Nanobody mutants against the PilT protein: questions and answers

What does a binder need when the surface it must cover is mostly greasy but edged with charge? That is the problem at this site on the twitching motility protein PilT. Leucines, alanines, prolines and two tyrosines offer broad nonpolar contact, while lysine, arginine and glutamate side chains sit among them. A binder must bury oily side chains against the first group without stranding a charge there, and still satisfy the polar groups nearby.

Target, PilT from Pseudomonadota: MSVVVMDASALLALLLKEPGAALVRSHLDDAAMTTVNLAEVVSYYAKQGLPRLSIEALLKPFPIEIIPVDIDLSYDAGMLRPLTLAGGLSLGDRCCLALARRMNRPALTGERRWPEIAEAAGVRVELIR

Starting binder, a nanobody: QVQLVESGGGLVQAGGSLRLSCAASGYTDSITLVGWFRQAPGKEREGVAAMNIEFGKTLYADSVKGRFTISRDKGKNTVYLQMDSLKPEDTATYYCAALVPLGGFGSKYQWGQGTQVTVSS

Predicted complex (target, then binder):
Amino acid sequence: MSVVVMDASALLALLLKEPGAALVRSHLDDAAMTTVNLAEVVSYYAKQGLPRLSIEALLKPFPIEIIPVDIDLSYDAGMLRPLTLAGGLSLGDRCCLALARRMNRPALTGERRWPEIAEAAGVRVELIR
Amino acid sequence: QVQLVESGGGLVQAGGSLRLSCAASGYTDSITLVGWFRQAPGKEREGVAAMNIEFGKTLYADSVKGRFTISRDKGKNTVYLQMDSLKPEDTATYYCAALVPLGGFGSKYQWGQGTQVTVSS
Repeated sequence: MSVVVMDASALLALLLKEPGAALVRSHLDDAAMTTVNLAEVVSYYAKQGLPRLSIEALLKPFPIEIIPVDIDLSYDAGMLRPLTLAGGLSLGDRCCLALARRMNRPALTGERRWPEIAEAAGVRVELIR
Repeated sequence: QVQLVESGGGLVQAGGSLRLSCAASGYTDSITLVGWFRQAPGKEREGVAAMNIEFGKTLYADSVKGRFTISRDKGKNTVYLQMDSLKPEDTATYYCAALVPLGGFGSKYQWGQGTQVTVSS
């Protein structure tokens, strides 16, 4: 059974009902996300003034597997910088790609520039829209 | 736009009960998340209870678990906070809030004006 690794843009597309939301929903039962990408989603709502209890209630129903960024994954994400430098991928983007590479699973994203960059790093990318 | 109006606050003796209401008007069919919050003088606003309407899930602050219950009357667009076994430390201004979609994409967290709850010993 396939597992995908979501970035923040994919989960936000579902939460905000943006184009691609249906595709993201189809993966909820077999998706993973790093703790850094979770922090990006939480930051989006915290910036809008949602208190922590509200954000927890918003996210709690989703069965997404949350993977802590450990030391090895941190090195892997850092080592992706030369391969992704021209594309301007954030640290959070590189954490997502590093996890996807570790798991040998595609990365699921709303970011259109990822396929050109991530596949050079050996990560298959699935665009939600 | 969505408007939120709290009611049901008042003075109550310790050990008593009170039911707060939050009436929502406007484009209420799109509200997916509601919550109750409180702020005592000199303290930061804190979360009390939240409900994910889409999935029917509730969360409570540890300080109110077992005493407070958030609920919803879907027919009246009203959210309630049932407060039982009230303590003087529950004294605060209580606010309801909801996550409301914006036109297009995105959302905004909308607050009510607040209602005072005072618990005397």

Structures and outcomes here are computed, not measured: a mutation's effect on binding is judged by how a structure prediction model rates the resulting interface. Whether any of these proteins really binds is unknown. Residues are numbered straight along each chain, not by an antibody scheme.

In the starting model, the binder's Leu33, Leu59 and Leu99 cover the target's helical residues Leu53, Ala57 and Leu58, with Leu50 close by. Binder Asn52 hydrogen-bonds to the target's backbone at Ala57 and Leu58. Binder Tyr109 lies over target Leu50 and Pro51 and hydrogen-bonds to target Ser54, while binder Phe105 reaches the loop at target Lys17 and Glu18. Each mutant below is compared with the best design so far, which at first is this starting binder.

1. Q: Is valine in place of Thr32, in the binder's first binding loop, likely to be harmful to binding?
A: No, the prediction is neutral, and the starting binder stays the best design so far. Thr32 has no steady contact with the target, and Val32 only grazes target Lys17 and Leu58. Elsewhere, binder Phe105 loses its contacts with target Glu18 and Pro19, while binder Pro101 gains some with target Leu16 and Lys17. A likely reason for the small effect is that the two side chains are similar in size and neither is buried against the target.

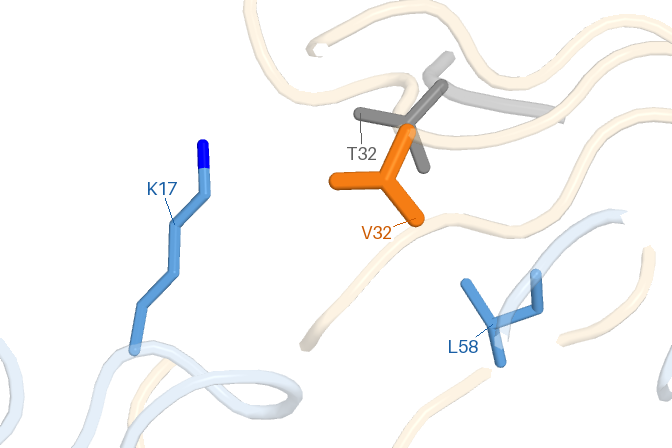
Valine in place of Thr32, with the old side chain gray, the new one orange, and target residues Lys17 and Leu58 blue. These views use one predicted model apiece and draw its polar contacts as dashes; the discussion ignores those that don't recur across predictions.

2. Q: Does the mutant with leucine in place of Tyr109, in the third binding loop, show enhanced affinity over the best design so far?
A: No, its predicted affinity is greatly diminished, and the mutation is dropped. Tyr109 packs against target Leu50, Pro51 and Ser54 and hydrogen-bonds to Ser54; Leu109 keeps only a light touch on Pro51. Leucine is nonpolar too, so greasiness alone seems not to be enough here. It lacks both the aromatic ring and the hydroxyl, and this mutant cannot say which loss matters more.

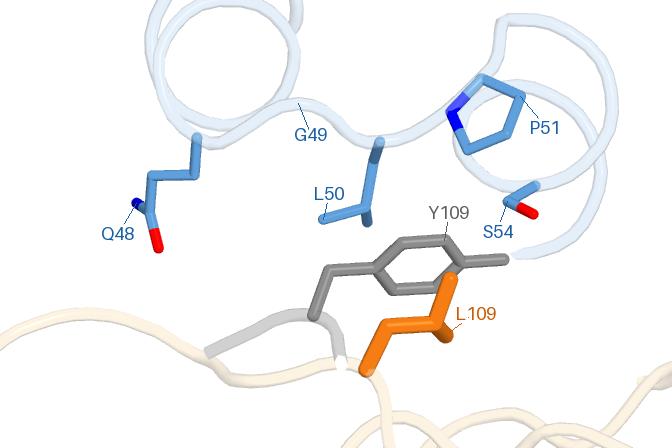
Leucine in place of Tyr109, shown with target residues Gln48, Gly49, Leu50, Pro51 and Ser54.

3. Q: Does isoleucine in place of Val34, at the end of the first loop, render the binder less effective at binding the target?
A: No; it is predicted to be equally effective, and the starting binder is kept. Neither Val34 nor Ile34 has a steady contact with the target. The one change listed is at binder Leu99, which now also meets target Tyr45. The mutation adds a little nonpolar bulk away from the target, which probably explains why so little happens.

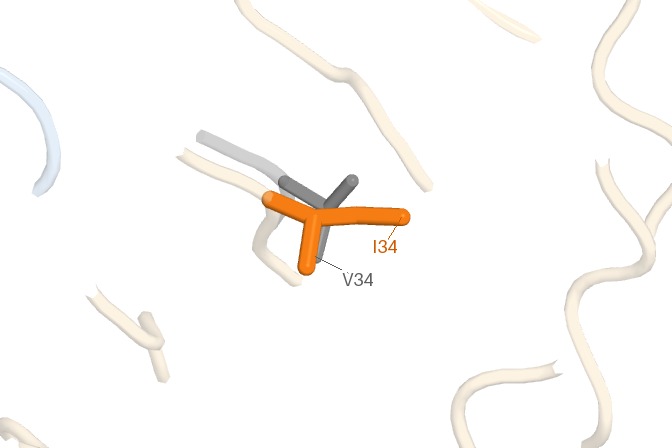
Isoleucine in place of Val34 in the starting binder, with no target residue close enough to be drawn.

4. Q: Is it correct to say that the mutant with aspartate in place of Leu59, in the second binding loop, outperforms the best design so far?
A: Incorrect; it is predicted to underperform by a wide margin, so Leu59 stays. Leu59 rests against target Leu53, Glu56, Ala57 and Lys60. With Asp59 the model no longer settles on a trustworthy arrangement, so no new contacts can be read. The likely trouble is a negative charge placed where a nonpolar side chain had been covering leucine and alanine, with target Glu56, also negative, close by.

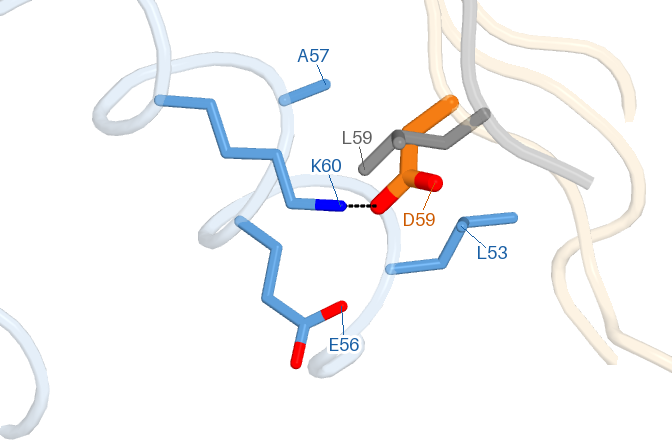
Aspartate in place of Leu59, shown with target residues Leu53, Glu56, Ala57 and Lys60.

5. Q: If you try aspartate in place of Tyr109, what outcome for binding do you anticipate?
A: A decline, and the predicted drop is large; Tyr109 is retained. Asp109 has no steady contact with the target, so the packing on Leu50, Pro51 and Ser54 goes, along with the hydrogen bond to Ser54. Binder Phe105 also loses target Glu18 and Pro19, but the neutral Val32 mutant shows those same losses, so they are a poor explanation. More likely, a small charged group cannot replace tyrosine's broad aromatic surface.

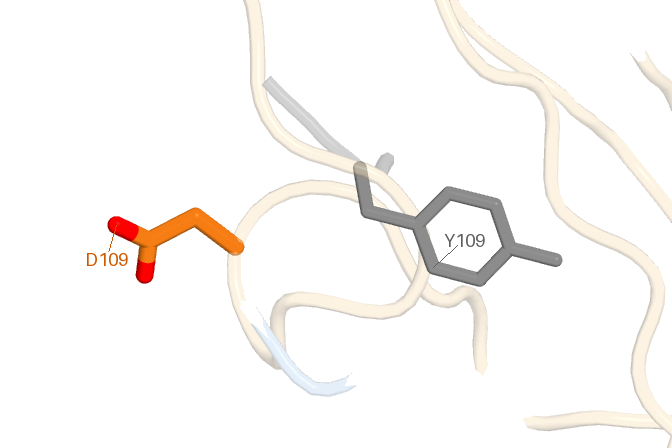
Aspartate in place of Tyr109, with the old binder laid onto the new pose and no target residue close enough to be drawn.

6. Q: Is arginine in place of Leu99, in the third loop, likely to be harmful to binding?
A: Yes, likely very harmful by this prediction, and the starting binder remains the reference. Leu99 packs against target Leu50 and Leu58. For Arg99 the model gives no arrangement firm enough to interpret, so its contacts stay unknown. A reasonable inference is that a long, positively charged side chain is poorly suited to a spot lined by leucines.

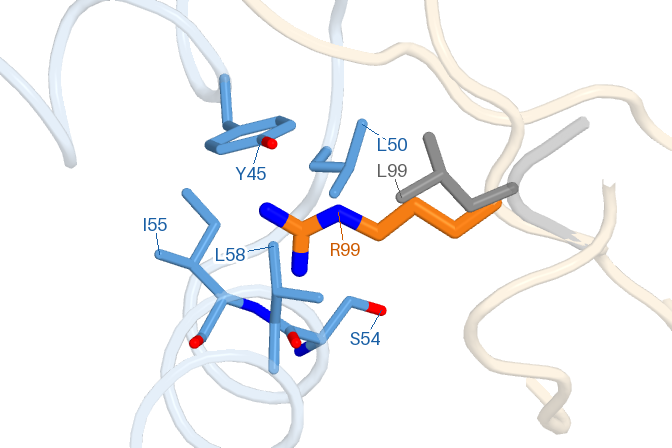
Arginine in place of Leu99, with the mutant laid onto the earlier design's pose and target residues Tyr45, Leu50, Ser54, Ile55 and Leu58 drawn.

7. Q: Does the mutant with glutamine in place of Gly106, in the third loop, show enhanced affinity over the best design so far?
A: Yes, enhanced affinity is predicted, and this mutant becomes the best design so far. Gly106 only brushes target Leu16; Gln106 lightly reaches Leu16, Glu18 and Tyr44. Nearby, the backbone of binder Gly104 gains a hydrogen bond to target Glu18, and binder Leu99 meets target Tyr45, although Tyr109 no longer packs on Ser54. The gain probably comes from giving a bare position a side chain long enough to reach the target.

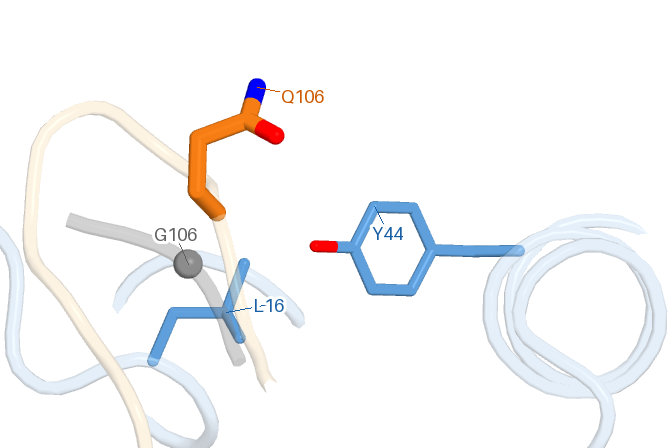
Glutamine in place of Gly106, shown with target residues Leu16 and Tyr44.

8. Q: With Gln106 now in place, does isoleucine in place of Val34 render the binder less effective at binding the target?
A: No; it is again predicted to be equally effective, and the Gln106 design is carried on unchanged. Residue 34 still has no steady contact with the target before or after, and no other contact changes. As in the starting binder, the extra nonpolar bulk seems to go unnoticed by the target.

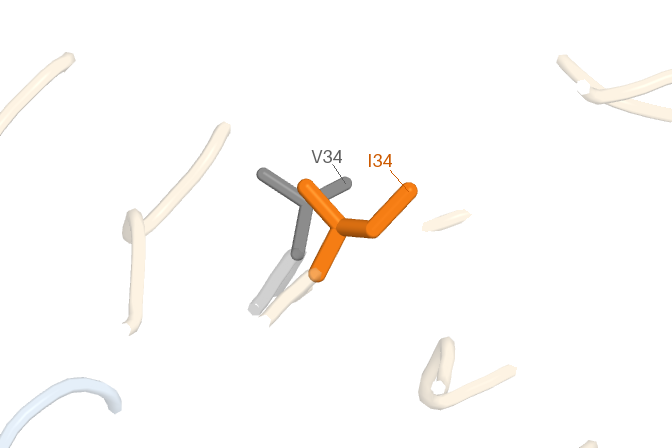
Isoleucine in place of Val34 in the Gln106 design, with no target residue close enough to be drawn.

9. Q: Is it correct to say that the mutant with glutamate in place of Gln106 outperforms the best design so far?
A: Incorrect; predicted performance is on par, and Gln106 stays. Glu106 lightly touches the same target residues as before: Leu16, Glu18 and Tyr44. The two side chains are nearly the same size but differ in charge, so reach appears to matter more here than the amide itself. The negative charge shows no predicted penalty, even with target Glu18 nearby.

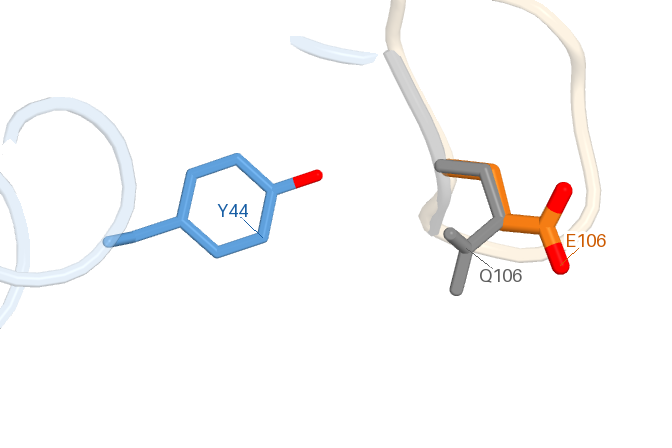
Glutamate in place of Gln106, shown with target residue Tyr44.

10. Q: If you try glycine in place of Ser30, in the first loop, what outcome for binding do you anticipate?
A: Essentially no change is predicted, and Ser30 is kept. Ser30 barely meets target Lys17, and Gly30 meets nothing steadily. Around it, binder Glu54 trades its salt bridge with target Arg25 for one with target Lys17, and binder Leu99 loses target Tyr45 while Ala50 gains target Leu53. The serine probably matters little because it contributes so little contact to begin with.

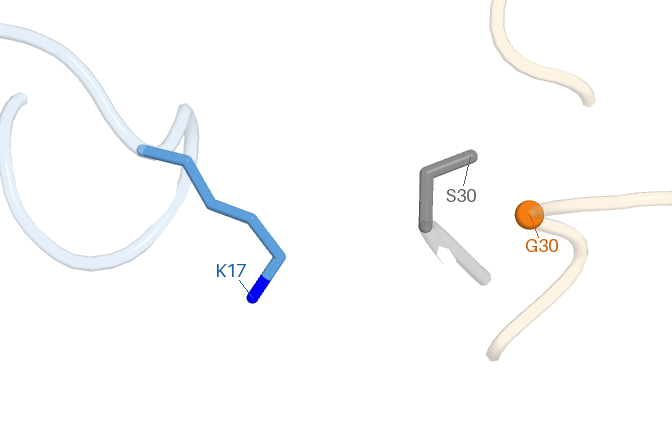
Glycine in place of Ser30, shown with target residue Lys17.

11. Q: Is isoleucine in place of Thr32 likely to be harmful to binding?
A: Yes, likely harmful: the prediction is plainly worse, and Thr32 remains. In the current best design Thr32 grazes target Leu15, Lys17 and Leu58, whereas Ile32 packs firmly on Leu58. Yet binder Ser107 loses its hydrogen bond to target Tyr44. Valine was neutral here in the starting binder, so the added bulk of isoleucine, rather than its nonpolar character, may be what disturbs the fit.

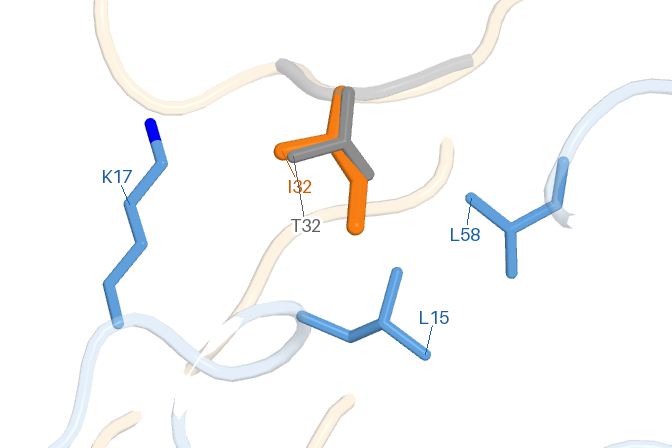
Isoleucine in place of Thr32, shown with target residues Leu15, Lys17 and Leu58.

12. Q: Does the mutant with glutamate in place of Gly103, in the third loop, show enhanced affinity over the best design so far?
A: No, predicted affinity is comparable, and Gly103 is retained. Gly103 lightly touches target Glu18; Glu103 has no steady contact. The backbone hydrogen bond from binder Gly104 to Glu18 disappears, while binder Phe105 gains packing on target Lys17 and Glu54 switches its salt bridge from Arg25 to Lys17. The new charge probably costs little because it is not buried against the target.

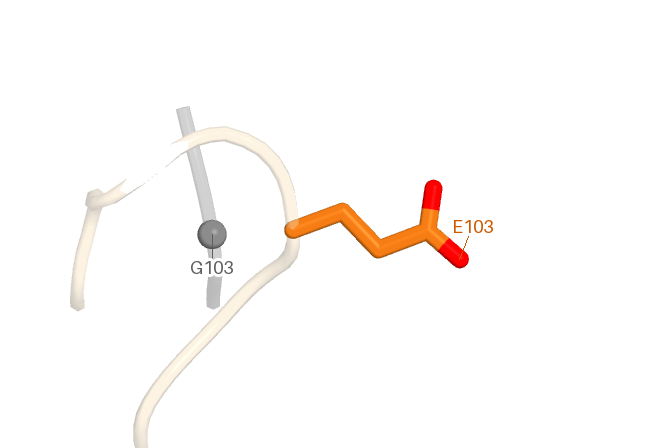
Glutamate in place of Gly103, with the old binder laid onto the new pose and no target residue close enough to be drawn.

13. Q: Does glycine in place of Leu99 render the binder less effective at binding the target?
A: No; it is predicted to be equally effective, and the best design so far keeps Leu99. This is surprising, since Leu99 packs on target Tyr45, Leu50 and Leu58 and Gly99 holds none of them. The whole pose shifts, and binder Ala50 and Leu59 pick up contacts with target Leu53 and Lys60, which may compensate. Set beside the arginine mutant, this suggests that an empty space is better tolerated here than a large charged side chain.

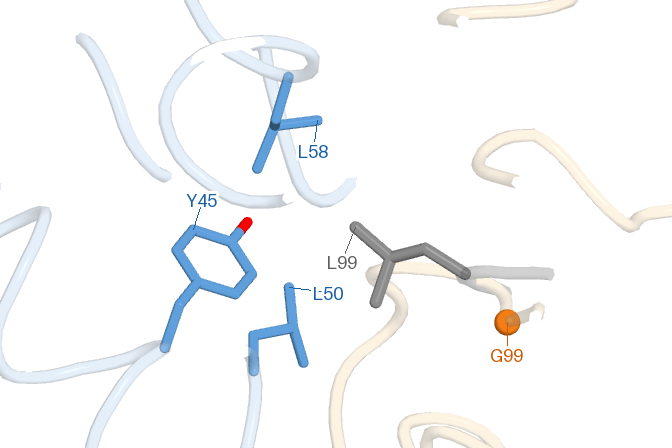
Glycine in place of Leu99, shown with target residues Tyr45, Leu50 and Leu58.

14. Q: Is it correct to say that the mutant with tyrosine in place of Val100, in the third loop, outperforms the best design so far?
A: Correct; it is predicted to outperform it, and Tyr100 joins Gln106 in the new best design. Neither Val100 nor Tyr100 has a steady contact with the target, and no contact changes elsewhere. The contacts therefore do not explain the gain, and its cause is best left open.

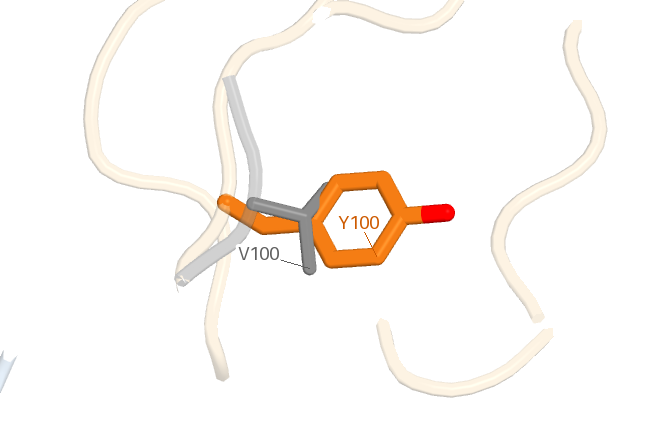
Tyrosine in place of Val100, with no target residue close enough to be drawn.

15. Q: If you try tyrosine in place of Lys57, in the second loop, what outcome for binding do you anticipate?
A: An improvement is predicted, and the mutation is carried forward. Lys57 packs on target Pro61 alone; Tyr57 packs on Pro61, Ala57 and Lys60. Binder Arg45 also gains a hydrogen bond to the target's backbone at Gly49, and binder Ala50 packs on target Ser54. The likely benefit is a broad aromatic side chain that covers more of this surface than lysine does.

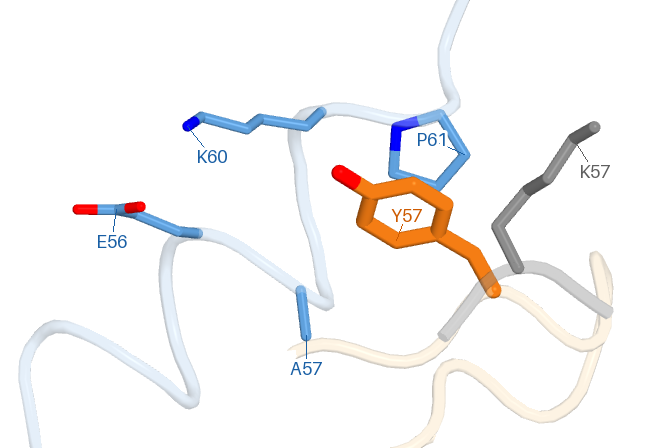
Tyrosine in place of Lys57, shown with target residues Glu56, Ala57, Lys60 and Pro61.

The best design overall is this last mutant, which combines Gln106, Tyr100 and Tyr57. It is predicted to bind far better than the starting binder.

Final binder: QVQLVESGGGLVQAGGSLRLSCAASGYTDSITLVGWFRQAPGKEREGVAAMNIEFGYTLYADSVKGRFTISRDKGKNTVYLQMDSLKPEDTATYYCAALYPLGGFQSKYQWGQGTQVTVSS

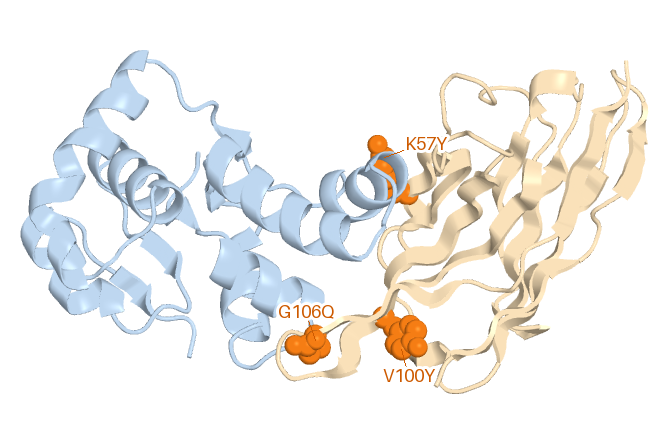
The whole final complex, with the target pale blue, the binder pale orange, and the side chains that differ from the start shown as orange spheres.

So what does this target want from a binder? The predictions favor a nonpolar side chain at binder position 59, over target Leu53 and Ala57, and a tyrosine at position 109, beside Leu50 and Pro51; leucine and aspartate both fail badly there. At position 57 they favor an aromatic side chain that spreads over Ala57, Lys60 and Pro61. At position 106 they favor a side chain with reach, and glutamine and glutamate serve equally well. Tyrosine at position 100 also helps, for reasons the contacts do not show.

What should be avoided? Chiefly, charge placed against the leucine-rich center, as with aspartate at 59 or arginine at 99. Leucine at 99 fits its surroundings, but the neutral glycine mutant warns against calling it essential. Charge is not bad everywhere, since glutamate at 103 or 106 costs nothing in the predictions. Position 32 seems to prefer modest size, though valine and isoleucine were tried in different backgrounds. Positions 30 and 34 look permissive for the mutations tried, so effort is better spent where side chains meet the target.